Researcher: The target is a PaaI family thioesterase from Bacteroidota, or possibly one domain of it: MIINKQESIMTNHVLEFLKTLVGKDLKSSPSPIGVWLNGTLVSIEKGKACIRYIVRKEMTNPLGTLQGGIFTTMMDDALGVAVYSLGEDKLYVTINFYVDFLESVHENDAITIEASVLRKGKSLLNVEIKAINDLNKIVAHGKSNLAVRTVDGLVLPKYEGMEKKYPGLTFQNKD

The starting design is an 81-residue minibinder: MTFRERIIELAAAEDLSEEEILEKAREIYRDAQELVKEAIESGEFEEFQGAHERKSNVLKQIIQLLAERGFDPDEIAAVFQ

Folding the sequences together gives this model.
Amino acid sequence: MIINKQESIMTNHVLEFLKTLVGKDLKSSPSPIGVWLNGTLVSIEKGKACIRYIVRKEMTNPLGTLQGGIFTTMMDDALGVAVYSLGEDKLYVTINFYVDFLESVHENDAITIEASVLRKGKSLLNVEIKAINDLNKIVAHGKSNLAVRTVDGLVLPKYEGMEKKYPGLTFQNKD
Amino acid sequence: MTFRERIIELAAAEDLSEEEILEKAREIYRDAQELVKEAIESGEFEEFQGAHERKSNVLKQIIQLLAERGFDPDEIAAVFQ
């Protein structure tokens, strides 16, 4: 029996959950660094997250500007939420992260970081990240690529001919 | 009774028809989906992640159970509709 398209569409419960958090801080996040950053979820779509951060004194360098490493960490935090919103049972590992710091950000400033999955391939994700201040000015721009590391969630005993009979399933080899 | 216990009990069953096995597997998965929906309503990361991970594990265990019993991919896929 062929499943119609409506019945074959998997519900993205991760996205549904994230939508309930819009307007709330992320203090309950399972990510310890995400809790420390204490962003507020501004908006969420499949593959796109906007998170607002307030720069605290401990996030600044001696000149009172947001430390570049912490700035990048905020961008990575928003990227993680955007990727999570894809609702896929996959592990993604960051390959690289490029950041252009375009404007200074100071203690008590707010920035909104928009992370967008631009392309989802079989083995690679490409994400763009923008940081925007309250004057709607871009203060940082970044890109990141992530490798897909499949968590083998479908590990089946291998029987003779199973791969031919069930080509969509993954089988473990006999030791 | 936990999902794991229900799946083990189903896997050990020797007096069920193929239709009964599929039907019970669907019931287990449906119950796991319902817990995810309840956890979404809580708005709590810990509740959601717990329920979502349980559902993912239930799905994986049911696929393994049904494949070991010789169900074909279309029959297995239908359980999760």

Where do they meet?

Modeller: The binder's second and third helices lie against a target helix bearing His13, Val14 and Phe17. The third also reaches the target's Pro30, Asp89 and the stretch from Leu154 to Tyr159, while the fourth meets Tyr166. All structures and changes in binding here are computed, not measured. Each design is compared with the reference, meaning the best so far.

Researcher: The binder's Phe48, in helix 3, packs on the target's His13, Val14 and Phe17. Does isoleucine in its place reduce affinity?

Modeller: Yes, predicted affinity falls, and no reliable pose emerges. A shorter, branched side chain probably cannot cover those three residues as the flat ring does.

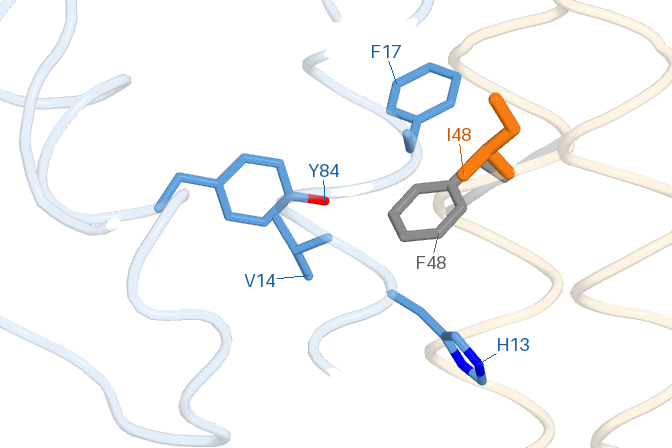
Isoleucine in place of Phe48, overlaid on the reference pose near His13, Val14 and Phe17, with the old side chain gray, the new one orange and target residues blue. Each close-up shows one of several predicted models, with close polar atoms joined by dashes; the text follows the consensus of the predictions, so the two can differ.

Researcher: Gly43, in a binder loop, only grazes the target's Phe17, Thr20 and Leu21. Does tryptophan there tighten or loosen the modelled complex?

Modeller: It loosens it, leaving the binder's placement uncertain. The loop may need glycine's flexibility, or lack room for a large ring.

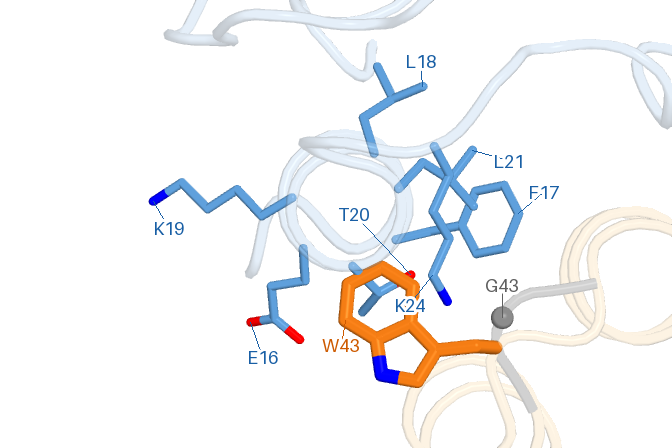
Tryptophan in place of Gly43, overlaid on the reference pose near the target's Phe17, Thr20 and Leu21.

Researcher: The binder's Lys60, in helix 3, forms a salt bridge with the target's Asp89. How would tyrosine change the interaction?

Modeller: It would weaken it, by prediction. There is no dependable pose to inspect, but tyrosine is neutral, so losing the charge pair is a likely cause.

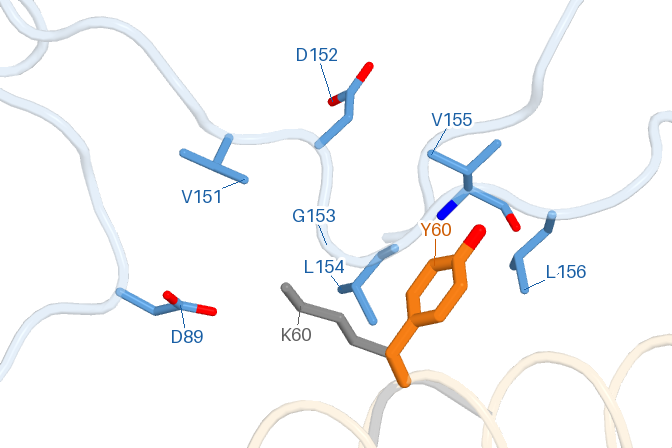
Tyrosine in place of Lys60, overlaid on the reference pose near the target's Asp89 and Leu154.

Researcher: What's the likely effect of tyrosine in place of the binder's Phe48, the ring against the target's His13, Val14 and Phe17?

Modeller: Likely a loss in binding, again without a trustworthy pose. Tyrosine adds only a hydroxyl, so together with the isoleucine result this suggests a snug, nonpolar site.

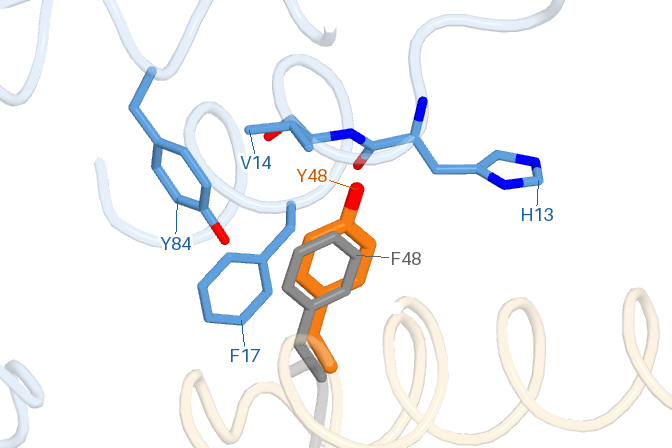
Tyrosine in place of Phe48, overlaid on the reference pose near the target's His13, Val14, Phe17 and Tyr84.

Researcher: Gln33, in binder helix 2, has no lasting contact with the target. Is aspartate there expected to enhance or reduce affinity?

Modeller: It is expected to enhance it, and this design becomes the reference. Asp33 hydrogen-bonds to the target's His13, plausibly because a carboxylate is a good acceptor for a histidine NH. The binder's His52 also settles against His13 and its Pro73 against Tyr159, though its Ser56 loses a hydrogen bond to Asp89.

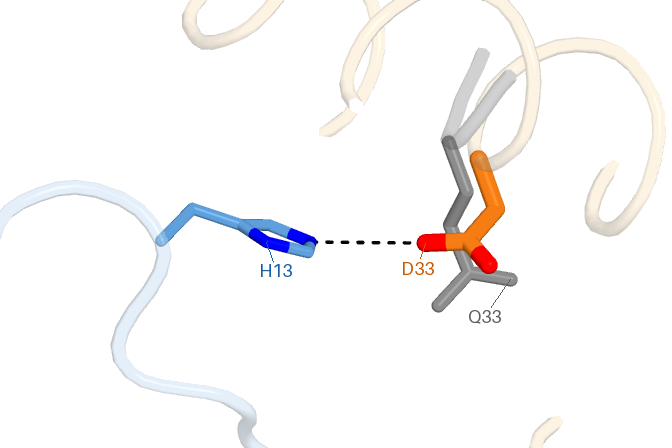
Aspartate in place of Gln33, with the target's His13.

Researcher: Glu44, in a binder loop, just brushes the target's Phe17. I claim the reference and a design with lysine there bind about equally. True or false?

Modeller: True, as predicted, so Glu44 stays. Lysine only skims the target's Phe17 and Ser28, which may be why reversing the charge matters little. New packing of the binder's Phe45 on Leu18 and Lys60 on Leu169 brings no clear benefit.

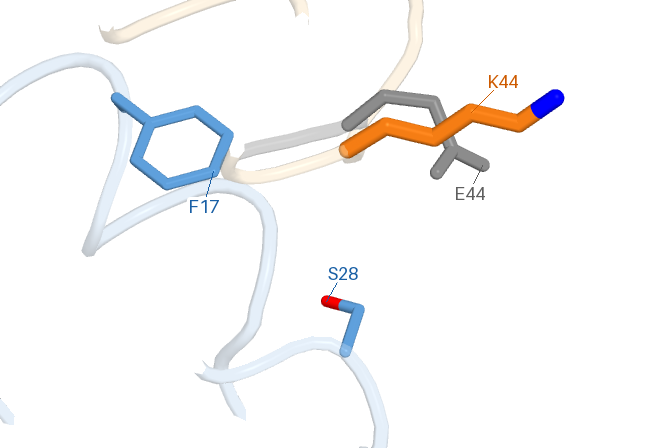
Lysine in place of Glu44, with the target's Phe17 and Ser28.

Researcher: The binder's Ser56, in helix 3, now hardly reaches the target's Asp89. Does leucine there reduce affinity?

Modeller: No, it raises predicted affinity, and Leu56 joins Asp33 in the reference. Leucine packs against Asp89, and the binder's Ile63 picks up the target's Leu156. A nonpolar group is an unobvious neighbour for aspartate, but it probably fills space that serine leaves empty, and leucine also suits a helix.

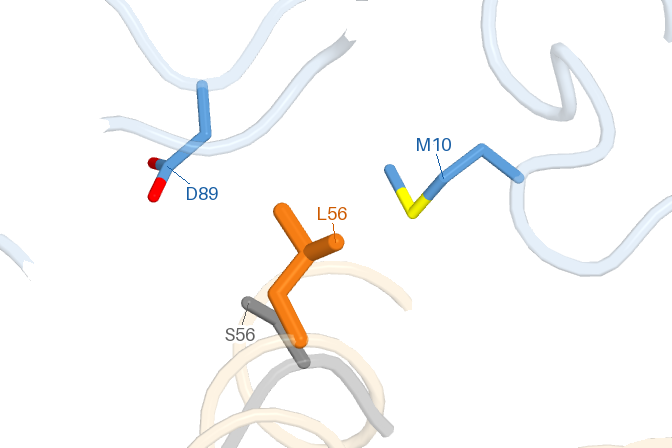
Leucine in place of Ser56, with the target's Met10 and Asp89.

Researcher: In this reference, the binder's Phe48 still rests on the target's His13, Val14 and Phe17. Does tyrosine in its place now tighten or loosen the modelled complex?

Modeller: It loosens it greatly, and no convincing pose forms. The gains elsewhere do not rescue the substitution, presumably because the hydroxyl still has no room or no partner.

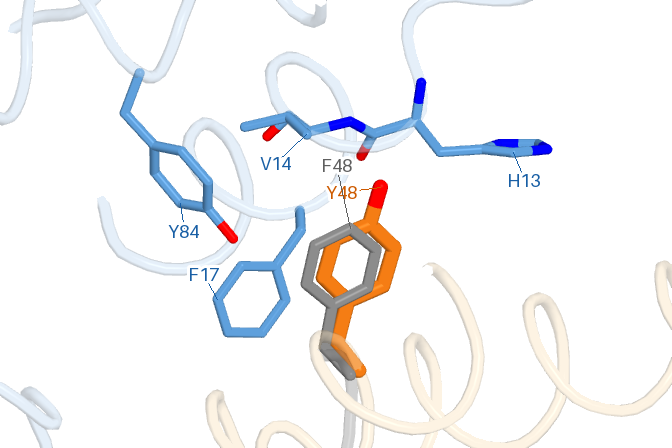
Tyrosine in place of Phe48, overlaid on the current reference pose near the target's His13, Val14, Phe17 and Tyr84.

Researcher: Gly70, in the loop after binder helix 3, lightly touches the target's Tyr159. How would alanine change the interaction?

Modeller: The prediction is that it would weaken it. Alanine keeps no steady contact, and the binder's Phe71 loses a backbone hydrogen bond to Tyr159, although its Ala67 gains packing on Pro157. The turn may need a backbone shape that glycine adopts more easily.

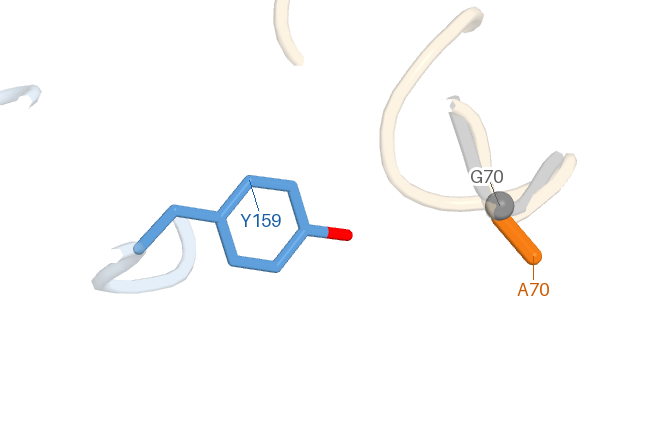
Alanine in place of Gly70, with the target's Tyr159.

Researcher: The binder's Gln64, in helix 3, hydrogen-bonds to the backbone of the target's Val155. What's the likely effect of aspartate?

Modeller: Likely a loss in binding. Asp64 merely grazes the target's Pro157, and the binder's Ile63 lets go of Leu156. Aspartate is shorter and lacks glutamine's amide donor, so it probably cannot make the same backbone bond.

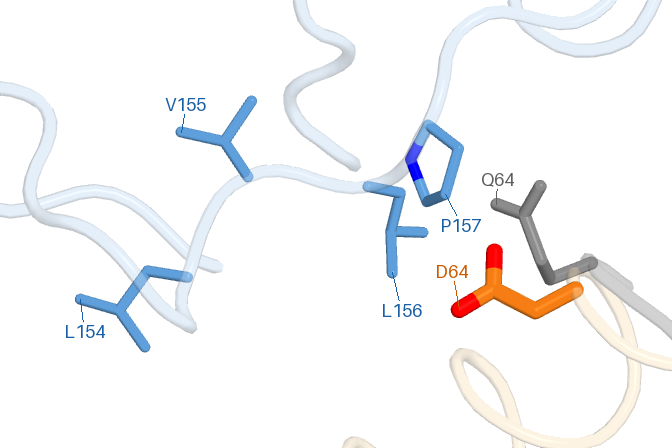
Aspartate in place of Gln64, with the target's Leu154, Val155, Leu156 and Pro157.

Researcher: The binder's Lys55, in helix 3, both hydrogen-bonds to and packs on the target's His13. Is tyrosine there expected to enhance or reduce affinity?

Modeller: It is expected to enhance it, and Tyr55 is carried forward with Asp33 and Leu56. Tyrosine keeps the packing on His13 without the hydrogen bond, and a broad, rigid ring may suit the imidazole better than a flexible chain. The gain comes despite the binder's Phe71 losing its backbone bond to Tyr159, so that bond seems dispensable.

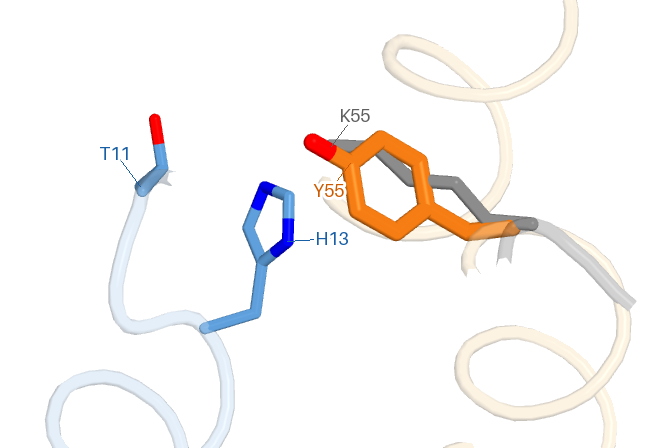
Tyrosine in place of Lys55, with the target's Thr11 and His13.

Researcher: Ala77, in binder helix 4, packs on the target's Lys165 and has a backbone hydrogen bond to Tyr166. True or false: a design with glutamate there binds about as well as the reference?

Modeller: False; it is predicted to bind worse, so Ala77 stays. Glutamate keeps the backbone bond, forms a salt bridge with Lys165 and packs on the target's Ile9, while the binder's Ile76 loses Met162. The contacts don't clearly explain the result, though the new charge pair may not repay that lost packing.

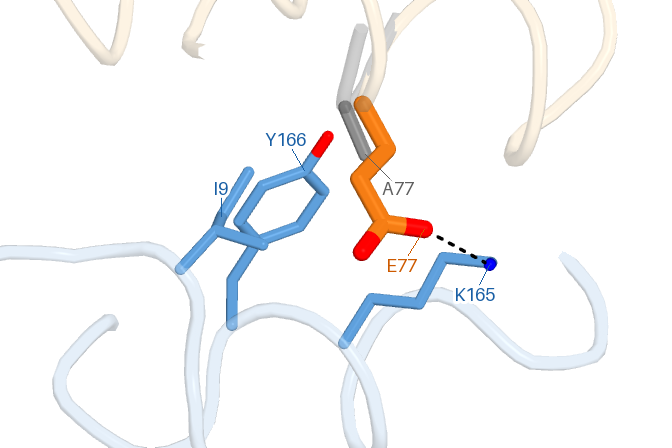
Glutamate in place of Ala77, with the target's Ile9, Lys165 and Tyr166.

Researcher: The binder's Ala67, in helix 3, packs on the target's Tyr159. Does lysine there reduce affinity?

Modeller: Yes, it reduces it in the prediction. The binder shifts, leaving Lys67 faintly touching the target's Ile3. Its Ile63 and Phe80 come off Tyr166, and its Ile76 off Met162. A charge is probably unwelcome in this largely nonpolar patch.

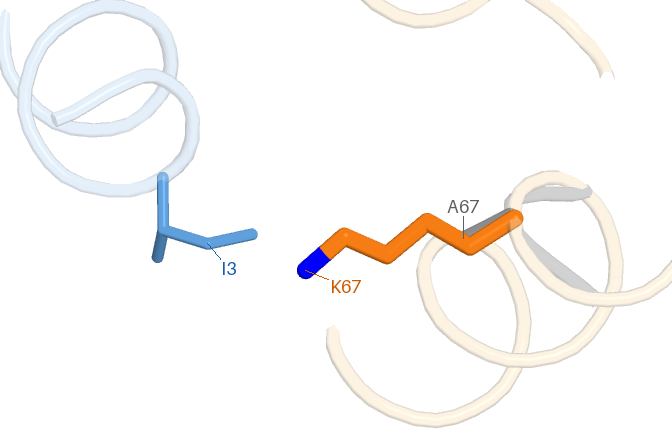
Lysine in place of Ala67, with the target's Ile3 and the earlier binder overlaid on the new pose.

Researcher: Phe80, in binder helix 4, lies against the target's Tyr166. Does valine there tighten or loosen the complex?

Modeller: Neither; modelled binding is about unchanged, and Phe80 stays. Valine still packs on Tyr166, and the binder's Gln64 adds a contact with Leu154. A smaller nonpolar group seems to suffice here.

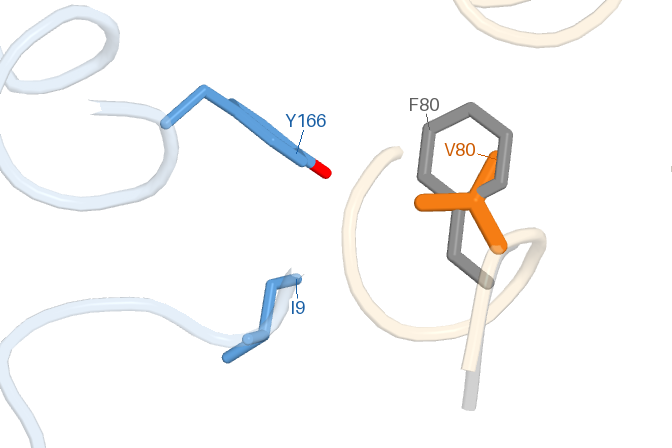
Valine in place of Phe80, with the target's Ile9 and Tyr166.

Researcher: The binder's Leu59, in helix 3, packs on the target's Met10. How would methionine change the interaction?

Modeller: It likely wouldn't change it, so the reference keeps Leu59. Methionine holds Met10 and also reaches the target's Tyr166, but its greater flexibility may offset the added contact.

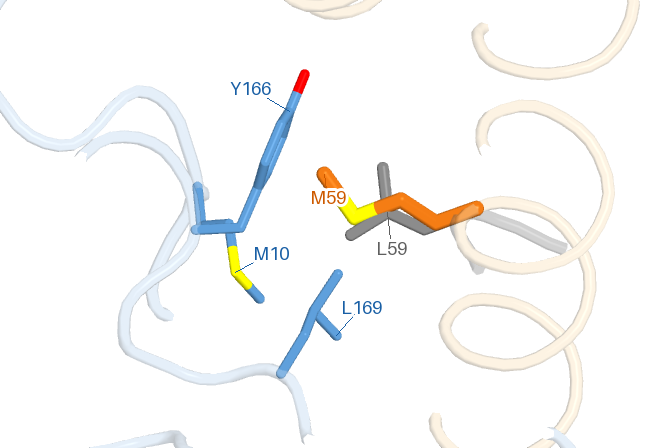
Methionine in place of Leu59, with the target's Met10, Tyr166 and Leu169.

Researcher: What's the likely effect of methionine in place of the binder's Ala67, which sits on the target's Tyr159?

Modeller: Likely no real change, and Ala67 stays. Methionine packs on the target's Pro157 and Tyr159, and the binder's Phe71 regains its backbone bond to Tyr159. Since a long neutral side chain fits, lysine's trouble here is more plausibly charge than length.

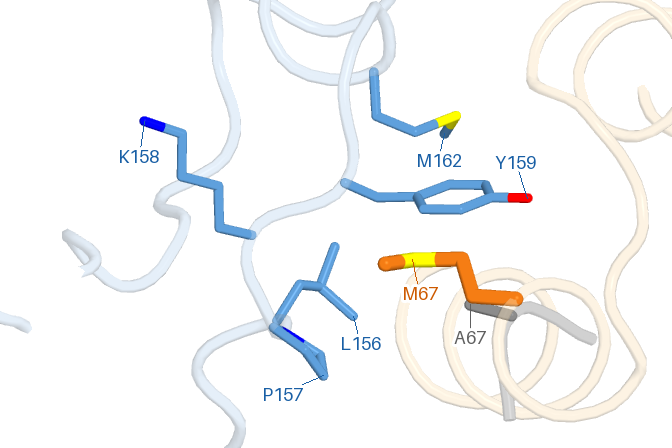
Methionine in place of Ala67, with the target's Pro157, Tyr159 and Met162.

Researcher: The binder's Tyr55 packs on the target's His13. Is leucine there expected to enhance or reduce affinity?

Modeller: It is expected to reduce it sharply. Leucine makes only glancing contact with the target's Met10 and His13. Lysine and tyrosine both reach farther and both pack on His13, so reach appears to matter more than nonpolar character alone.

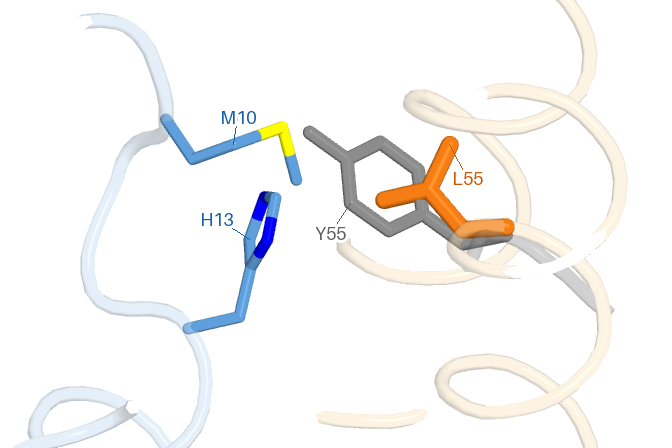
Leucine in place of Tyr55, with the target's Met10 and His13 and the earlier binder overlaid on the new pose.

Researcher: Asp72, in the loop before binder helix 4, grazes the target's Tyr159. True or false: a design with serine there and the reference bind about equally?

Modeller: True, their predicted binding is similar, and Asp72 stays. Serine has no persistent target contact, and the aspartate probably contributes little to begin with.

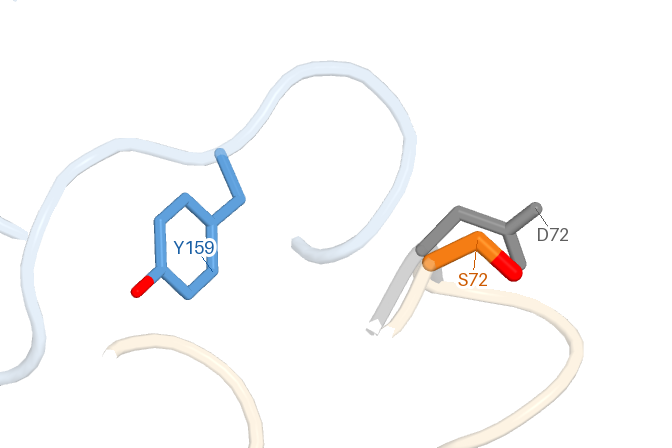
Serine in place of Asp72, with the target's Tyr159.

Researcher: Which design is best overall?

Modeller: The one with aspartate in place of Gln33, tyrosine in place of Lys55 and leucine in place of Ser56. It is predicted to bind far better than the start, with a confidently modelled interface: MTFRERIIELAAAEDLSEEEILEKAREIYRDADELVKEAIESGEFEEFQGAHERYLNVLKQIIQLLAERGFDPDEIAAVFQ

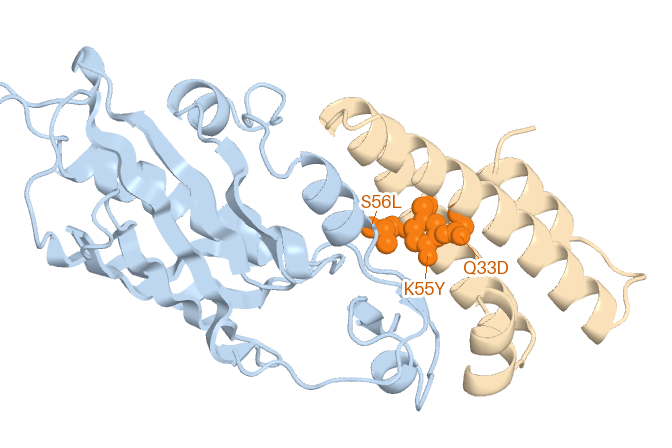
The final complex, with the target pale blue, the binder pale orange and the side chains that differ from the start as orange spheres.

Researcher: What does this target want from a binder?

Modeller: The predictions favor surrounding the target's His13 with an acceptor, aspartate, at binder position 33, a far-reaching ring, tyrosine, at 55, and phenylalanine at 48, which also covers Val14 and Phe17. The binder's Val36, Ile40, Phe45 and His52 add packing along that target helix, though their alternatives are untested.

At the target's Asp89, the predictions favor leucine at binder position 56 for packing and lysine at 60 for the salt bridge. Beyond that, they favor glutamine at 64 to bond with the backbone of the target's Val155, and nonpolar side chains at 59, 63, 67, 76, 77 and 80 against its Met10, Tyr159, Met162, Lys165 and Tyr166. Binder positions 59, 67 and 80 allow some nonpolar variation, and 44 and 72 tolerate a change of charge.

They argue against isoleucine or tyrosine at 48, tyrosine at 60, shortening 55 or 64, adding charge at 67 or 77, and replacing the loop glycines at 43 and 70. Extra contacts, even a salt bridge, do not by themselves improve predicted binding.